Antibody substitutions against a Propionispora CBS domain-containing protein

One leucine stands out in this site on the target, a CBS domain-containing protein from Propionispora. It lies in a strand, and both chains of the starting antibody Fv touch it and hydrogen-bond to its backbone. Every structure and every effect on binding described here comes from computation, with no experiment behind it.

Target: MAVKKIMTSERVYTTVSVQRAERIAEECGVGLVLVEAEVKSGNKYMNDFEVAGPVGNVEKFLVRLKDVEVL

Starting Fv: VH: QVQLVESGPALVKPTQTLTLTCSFSGFPLTPRTIGLSWIRQPPGKALEWLALINYKDAKTYSSSLKTRLTISKDTSKSQVVLTMTNMDPVDTATYYCARQIITILPFDTYFDLWGRGTLVTVSS VL: QPVLTQPPSASGTPGQRVTISCSGSSSISDFSGVSWYQQVPGTAPKLLIYGDSNRHSGVPDRFSGSKSATSASLAISGLQSEDEADYYCAASKISRPYKLVFGGGTKLTVL

Numbering runs sequentially along each chain. The leucine is target L34, part of a mostly hydrophobic stretch from V30 to V35 that meets CDR-H2 at one end and CDR-L3 at the other. CDR-L3 also faces a target helix carrying the acidic E22 and E26, while CDR-H3 covers target M7, S9, G31, E50 and A52. Each mutant is built on and compared with the incumbent, the best design so far.

Light I94K, in CDR-L3, is predicted to diminish binding. The isoleucine rests against target V30 and G31 while its backbone hydrogen-bonds to that of target L32. The mutant cannot be placed reliably, so the lysine's contacts are unknown, but a charge is plausibly a poor match for this nonpolar patch. The starting design remains the incumbent.

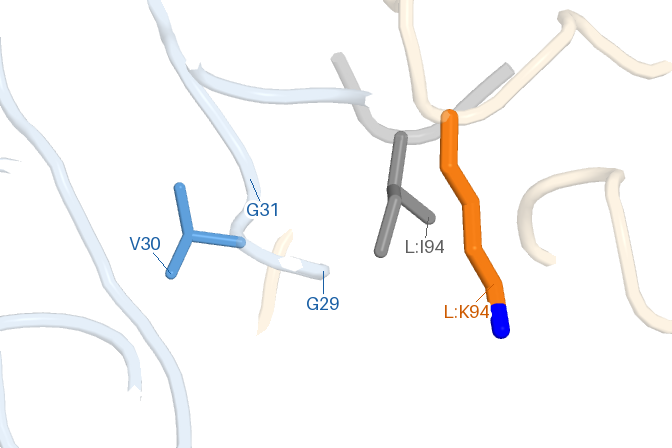
Light I94K is overlaid on the earlier pose near target G29, V30 and G31, with the old side chain gray, the new one orange and target residues blue. Here and below, any dashes link polar atoms that lie close in one sampled model; the text follows the consensus of the predictions, so the two can differ.

The next mutant, heavy K56R/light S95N, is expected to diminish binding. In the incumbent, heavy K56 of CDR-H2 touches target V35 and forms a salt bridge with E36, close to the like charge of target R11. Light S95 lies against target A25 and E26. Both replacements are larger and might crowd their neighbors, but the modelled complex is uncertain and neither can be blamed alone. The pair is dropped.

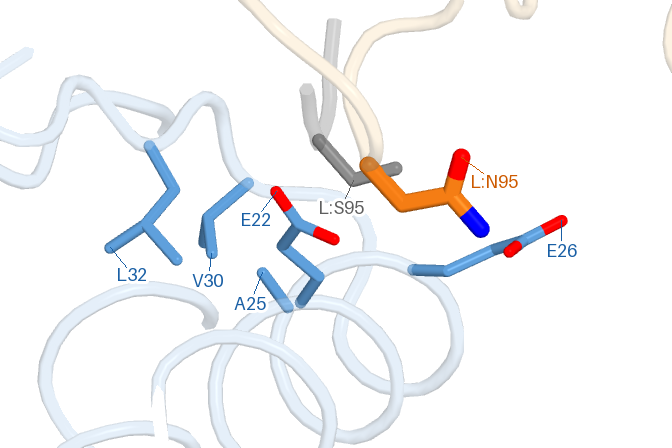
Light S95N is superimposed on the earlier pose beside target E22, A25, E26, V30 and L32.

With light K93Y/S95D, predicted binding diminishes. Tyrosine cannot make the salt bridge that light K93 forms with target E26, and aspartate puts a negative charge at a position facing that same glutamate. A charge mismatch with the acidic helix is a reasonable inference, though there is no dependable structure to check it against. Neither substitution is kept.

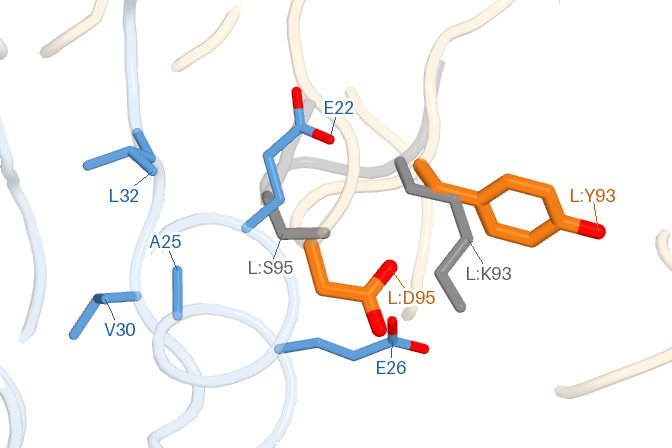
Light K93Y/S95D is laid onto the earlier pose with target E22, A25, E26, V30 and L32.

Heavy T103E, in CDR-H3, leaves predicted binding essentially unchanged. Neither threonine nor glutamate holds a lasting contact with the target, which fits the neutral result. Elsewhere, heavy R32 comes near the similarly charged target R11, at no evident net cost. The incumbent stands.

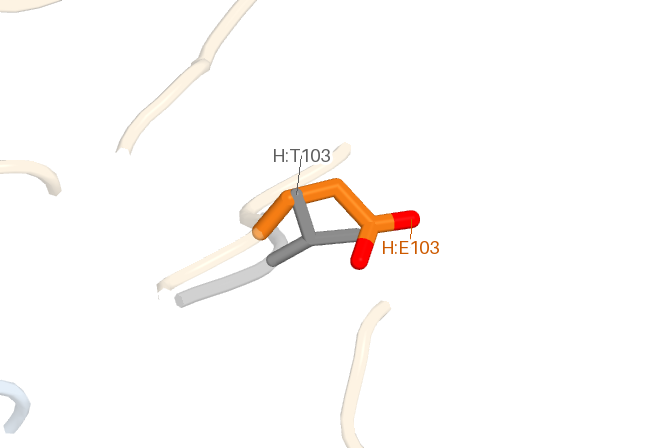
Heavy T103E is shown with no target residue close enough to draw.

Light Y98N is predicted to boost binding greatly, and this mutant becomes the incumbent. The CDR-L3 tyrosine lies against target V33 and L34 and hydrogen-bonds to the L34 backbone, whereas the asparagine only grazes those residues. The salt bridge from light K99 to target E22 also disappears. These contacts do not explain the gain. One possibility is that removing a bulky ring lets the surrounding loops sit more comfortably on the strand.

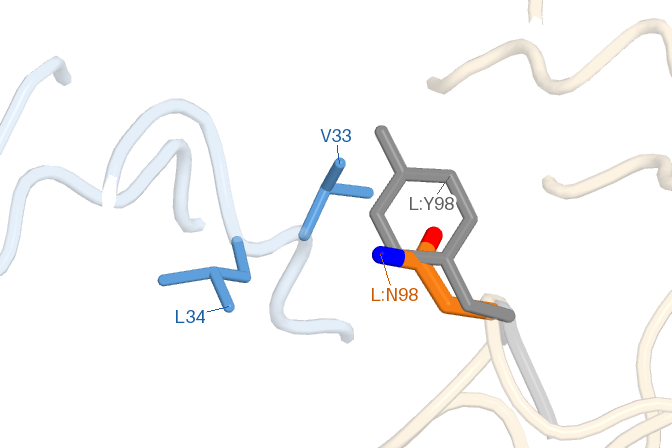
Light Y98N appears beside target V33 and L34.

Light R96N, in the same loop, sharply diminishes computed binding. In the incumbent, the arginine lies along target E22 and forms a salt bridge with E26. Asparagine still touches E22 and hydrogen-bonds to it, but has no charge to offer E26. Farther away, heavy K56 loses its hold on target E36, and light I94 leaves target G31. A long, positive side chain seems to suit this helix better than a short, neutral one, and the arginine stays.

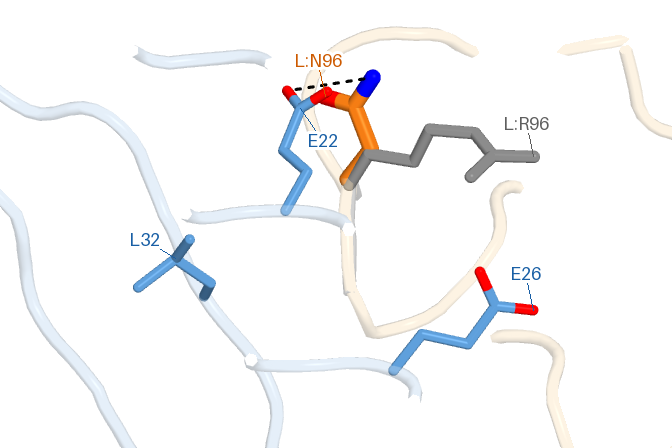
Light R96N is drawn with target E22, E26 and L32.

Heavy I34V/F111L is predicted to boost binding, and both substitutions pass into the incumbent. These positions, in CDR-H1 and CDR-H3 respectively, have no persistent contact with the target before or after, so the contacts offer no explanation. Each side chain becomes smaller while staying hydrophobic, which might adjust packing beneath the binding loops. Their contributions cannot be separated.

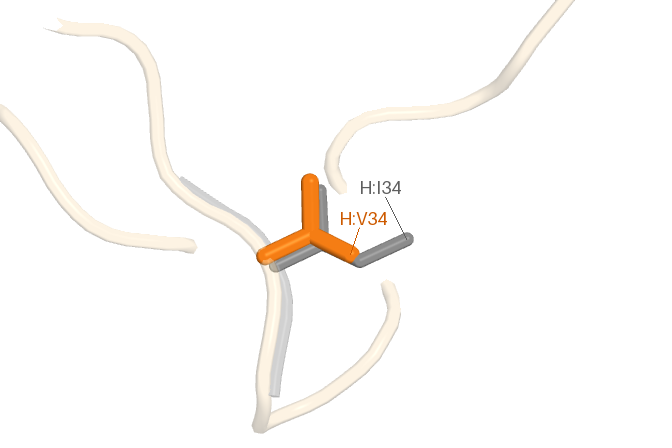
Heavy I34V is shown without target residues, as none lies near enough.

For heavy A58F, in CDR-H2, the prediction is greatly diminished binding. Alanine touches only target L34, while phenylalanine also reaches target V18 and A37. However, heavy N54 loses its hydrogen bonds to the backbone of target L34 and V35, and heavy Y55 comes off V35. The ring probably props the loop away from the strand, costing more than the added surface repays. Alanine is retained.

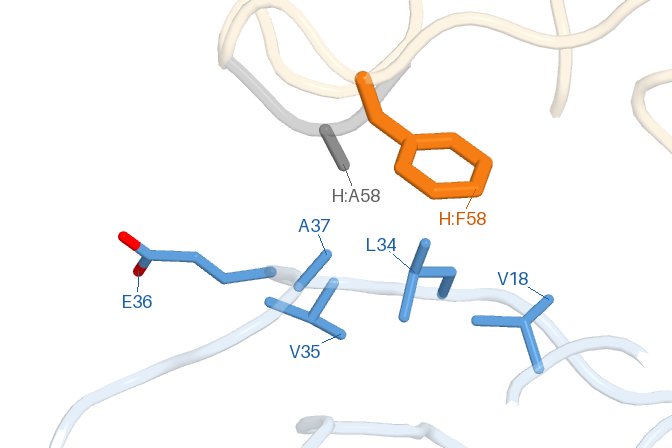
Heavy A58F sits among target V18, L34, V35, E36 and A37.

Light S95A is expected to diminish binding markedly and is set aside. Alanine meets target A25 and E26 just as serine does, yet the adjacent light I94 loses contact with target V30 and G31. Heavy I104 gains a contact with target A52, evidently too little to compensate. The serine may help hold CDR-L3 in a shape that seats the isoleucine, although its hydroxyl shows no hydrogen bond to the target.

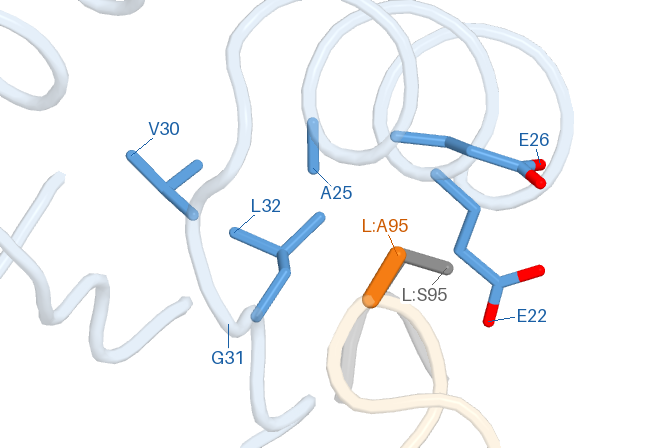
Light S95A is pictured with target E22, A25, E26, V30, G31 and L32.

Modelled binding diminishes steeply with heavy I102G, in CDR-H3. The isoleucine only brushes target V33, and glycine makes no stable contact. Heavy I104 picks up target A52, while light R96 loses its salt bridge with target E26. The direct loss looks too small for the outcome, so glycine may be loosening the loop or removing support from its neighbors. The incumbent keeps its isoleucine.

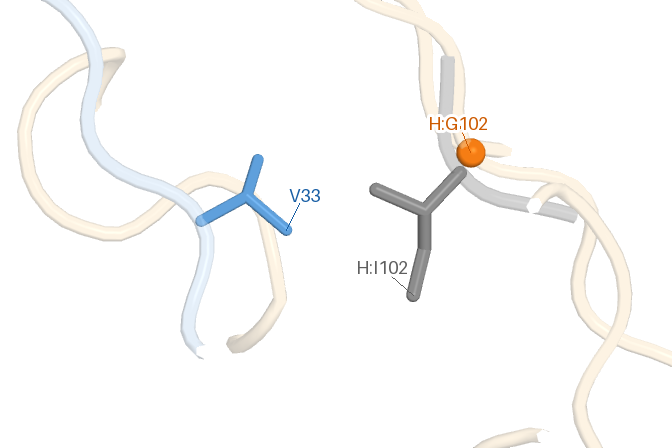
Heavy I102G is shown next to target V33.

Light S95T is predicted to diminish binding substantially. Threonine keeps the contact with target E26 but loses A25, and light I94 again parts from target V30 and G31. Since threonine retains a hydroxyl, that group alone cannot be what the position needs. Together with the alanine mutant, this suggests that serine's combination of small size and polarity suits the loop. Serine stays.

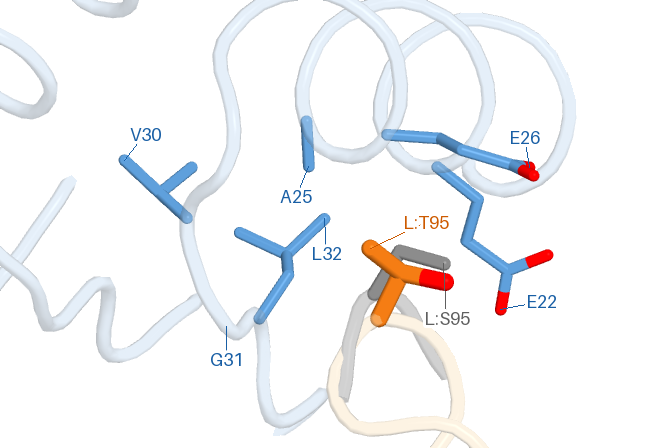
Light S95T is viewed against target E22, A25, E26, V30, G31 and L32.

Heavy Y55L, in CDR-H2, diminishes predicted binding and is not carried forward. Tyrosine leans on target V35, whereas leucine finds no regular partner. Heavy N54 loses its hydrogen bond to target L34, and heavy K56 gives up both its salt bridge with target E36 and its proximity to R11. New contacts from heavy R32 to target V33 and heavy I104 to target A52 do not make up the difference. The aromatic ring likely helps anchor CDR-H2.

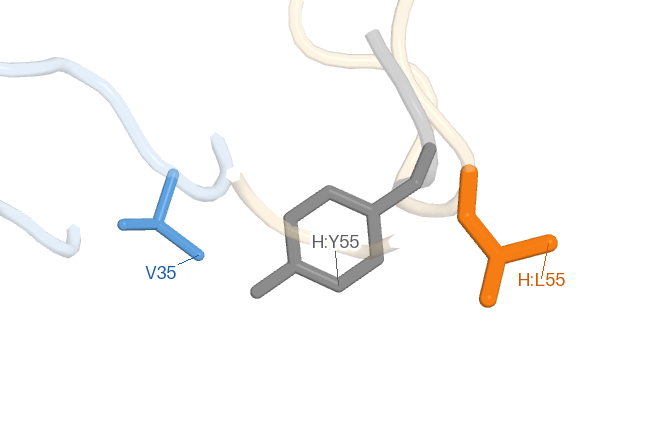
Heavy Y55L is drawn beside target V35.

Heavy I104R, in CDR-H3, is computed to diminish binding strongly. Arginine preserves the isoleucine's contact with target E50 and adds a salt bridge, while heavy K56 gains target V35 and heavy L105 gains target S9. Across the interface, though, light I94 leaves target V30 and G31, and its backbone hydrogen bond with target L32 passes to light S95. This apparent slip of CDR-L3 may outweigh the new charge pair. The incumbent is unchanged.

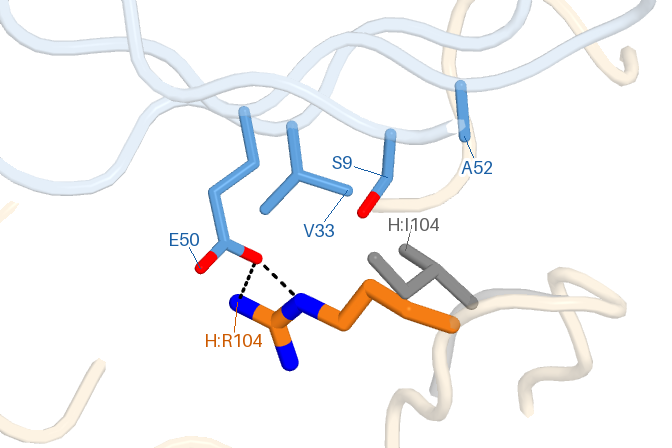
Heavy I104R appears with target S9, V33, E50 and A52.

With heavy A58Q, binding is expected to diminish by a wide margin. Glutamine extends beyond alanine's contact with target L34 to V35, E36 and A37, and hydrogen-bonds to the A37 backbone. Meanwhile heavy N54 loses its bond to target L34, and heavy K56 its salt bridge with target E36. An aromatic and a polar replacement both disturb CDR-H2, which points to size as the likely problem. Alanine remains.

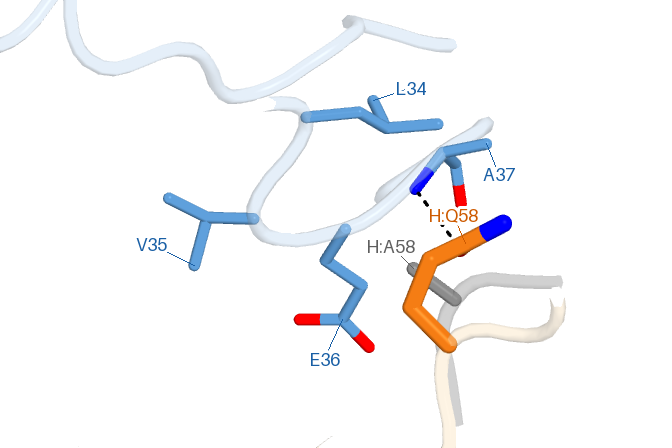
Heavy A58Q is shown alongside target L34, V35, E36 and A37.

Heavy N54Y/light I94V greatly diminishes modelled binding. Tyrosine trades asparagine's hydrogen bonds to the backbone of target L34 and V35 for packing against V33 and L34. Valine keeps the backbone bond with target L32 but no longer reaches V30 or G31. Heavy A58 and I102 gain contacts with target V35 and V33 respectively, and light N98 bonds to the target L34 backbone, but heavy K56 loses its salt bridge. Either substitution could be responsible, and both are discarded.

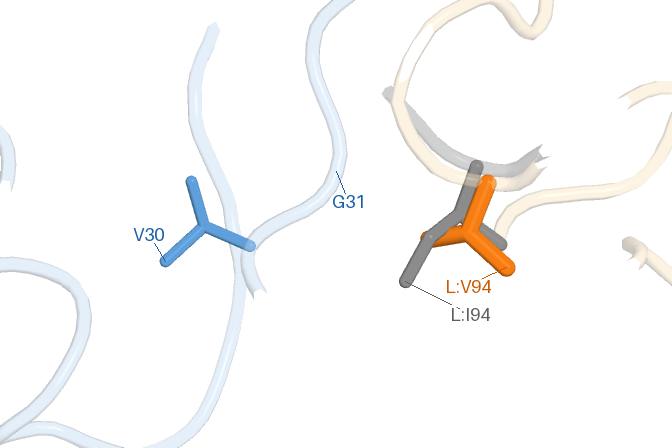
Light I94V is pictured near target V30 and G31.

Light P97M, in CDR-L3, is predicted to boost binding and joins the incumbent. Methionine covers target L32 and V33 as proline does, and adds a backbone-to-backbone hydrogen bond with L32. Proline lacks an amide hydrogen and restricts the chain, so replacing it plausibly lets the loop pair more fully with the strand. The neighboring light N98 now settles against target L34 and hydrogen-bonds to its backbone.

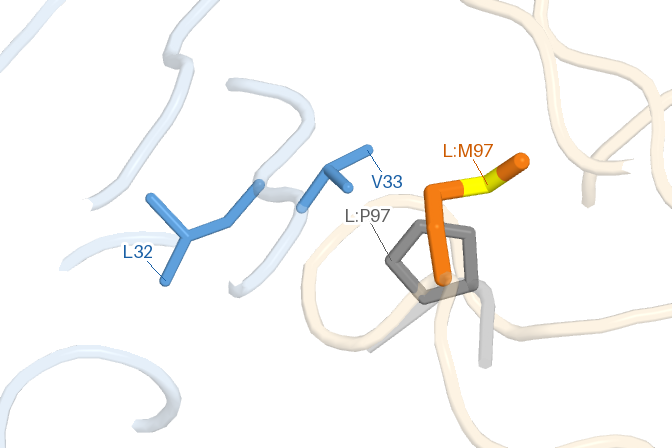
Light P97M is drawn with target L32 and V33.

The best design overall carries heavy I34V/F111L and light P97M/Y98N. Together these are predicted to boost binding greatly over the start, and the interface is modelled with confidence.

Final Fv: VH: QVQLVESGPALVKPTQTLTLTCSFSGFPLTPRTVGLSWIRQPPGKALEWLALINYKDAKTYSSSLKTRLTISKDTSKSQVVLTMTNMDPVDTATYYCARQIITILPFDTYLDLWGRGTLVTVSS VL: QPVLTQPPSASGTPGQRVTISCSGSSSISDFSGVSWYQQVPGTAPKLLIYGDSNRHSGVPDRFSGSKSATSASLAISGLQSEDEADYYCAASKISRMNKLVFGGGTKLTVL

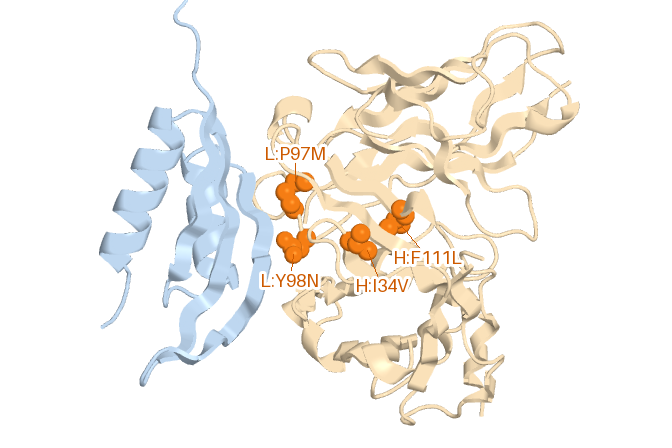
The whole final complex shows the target in pale blue and the binder in pale orange, with side chains that differ from the start as orange spheres.

The predictions favor a binder that holds the backbone of the target strand from L32 to V35 with both chains. On the light side, that means hydrophobic I94 against target V30 and G31, methionine rather than proline at 97, and asparagine rather than tyrosine at 98. On the heavy side, it means N54 for hydrogen bonding, aromatic Y55 against target V35, and a small alanine at 58. Nonpolar heavy I104, L105 and F107 cover the adjoining surface, while heavy I102 and the V34/L111 pair appear to help indirectly.

Around this core, the favored design meets the target's glutamates with positive charge: light K93 and R96 at E26, heavy K56 at E36, and heavy R32 at E50. Light 95 does best as serine. The predictions argue against lysine at light 94, a short neutral residue at light 96, bulk at heavy 58, glycine at heavy 102 and arginine at heavy 104. Above all, they disfavor new local contacts that come at the expense of the backbone hydrogen bonds along the strand or the seating of light I94.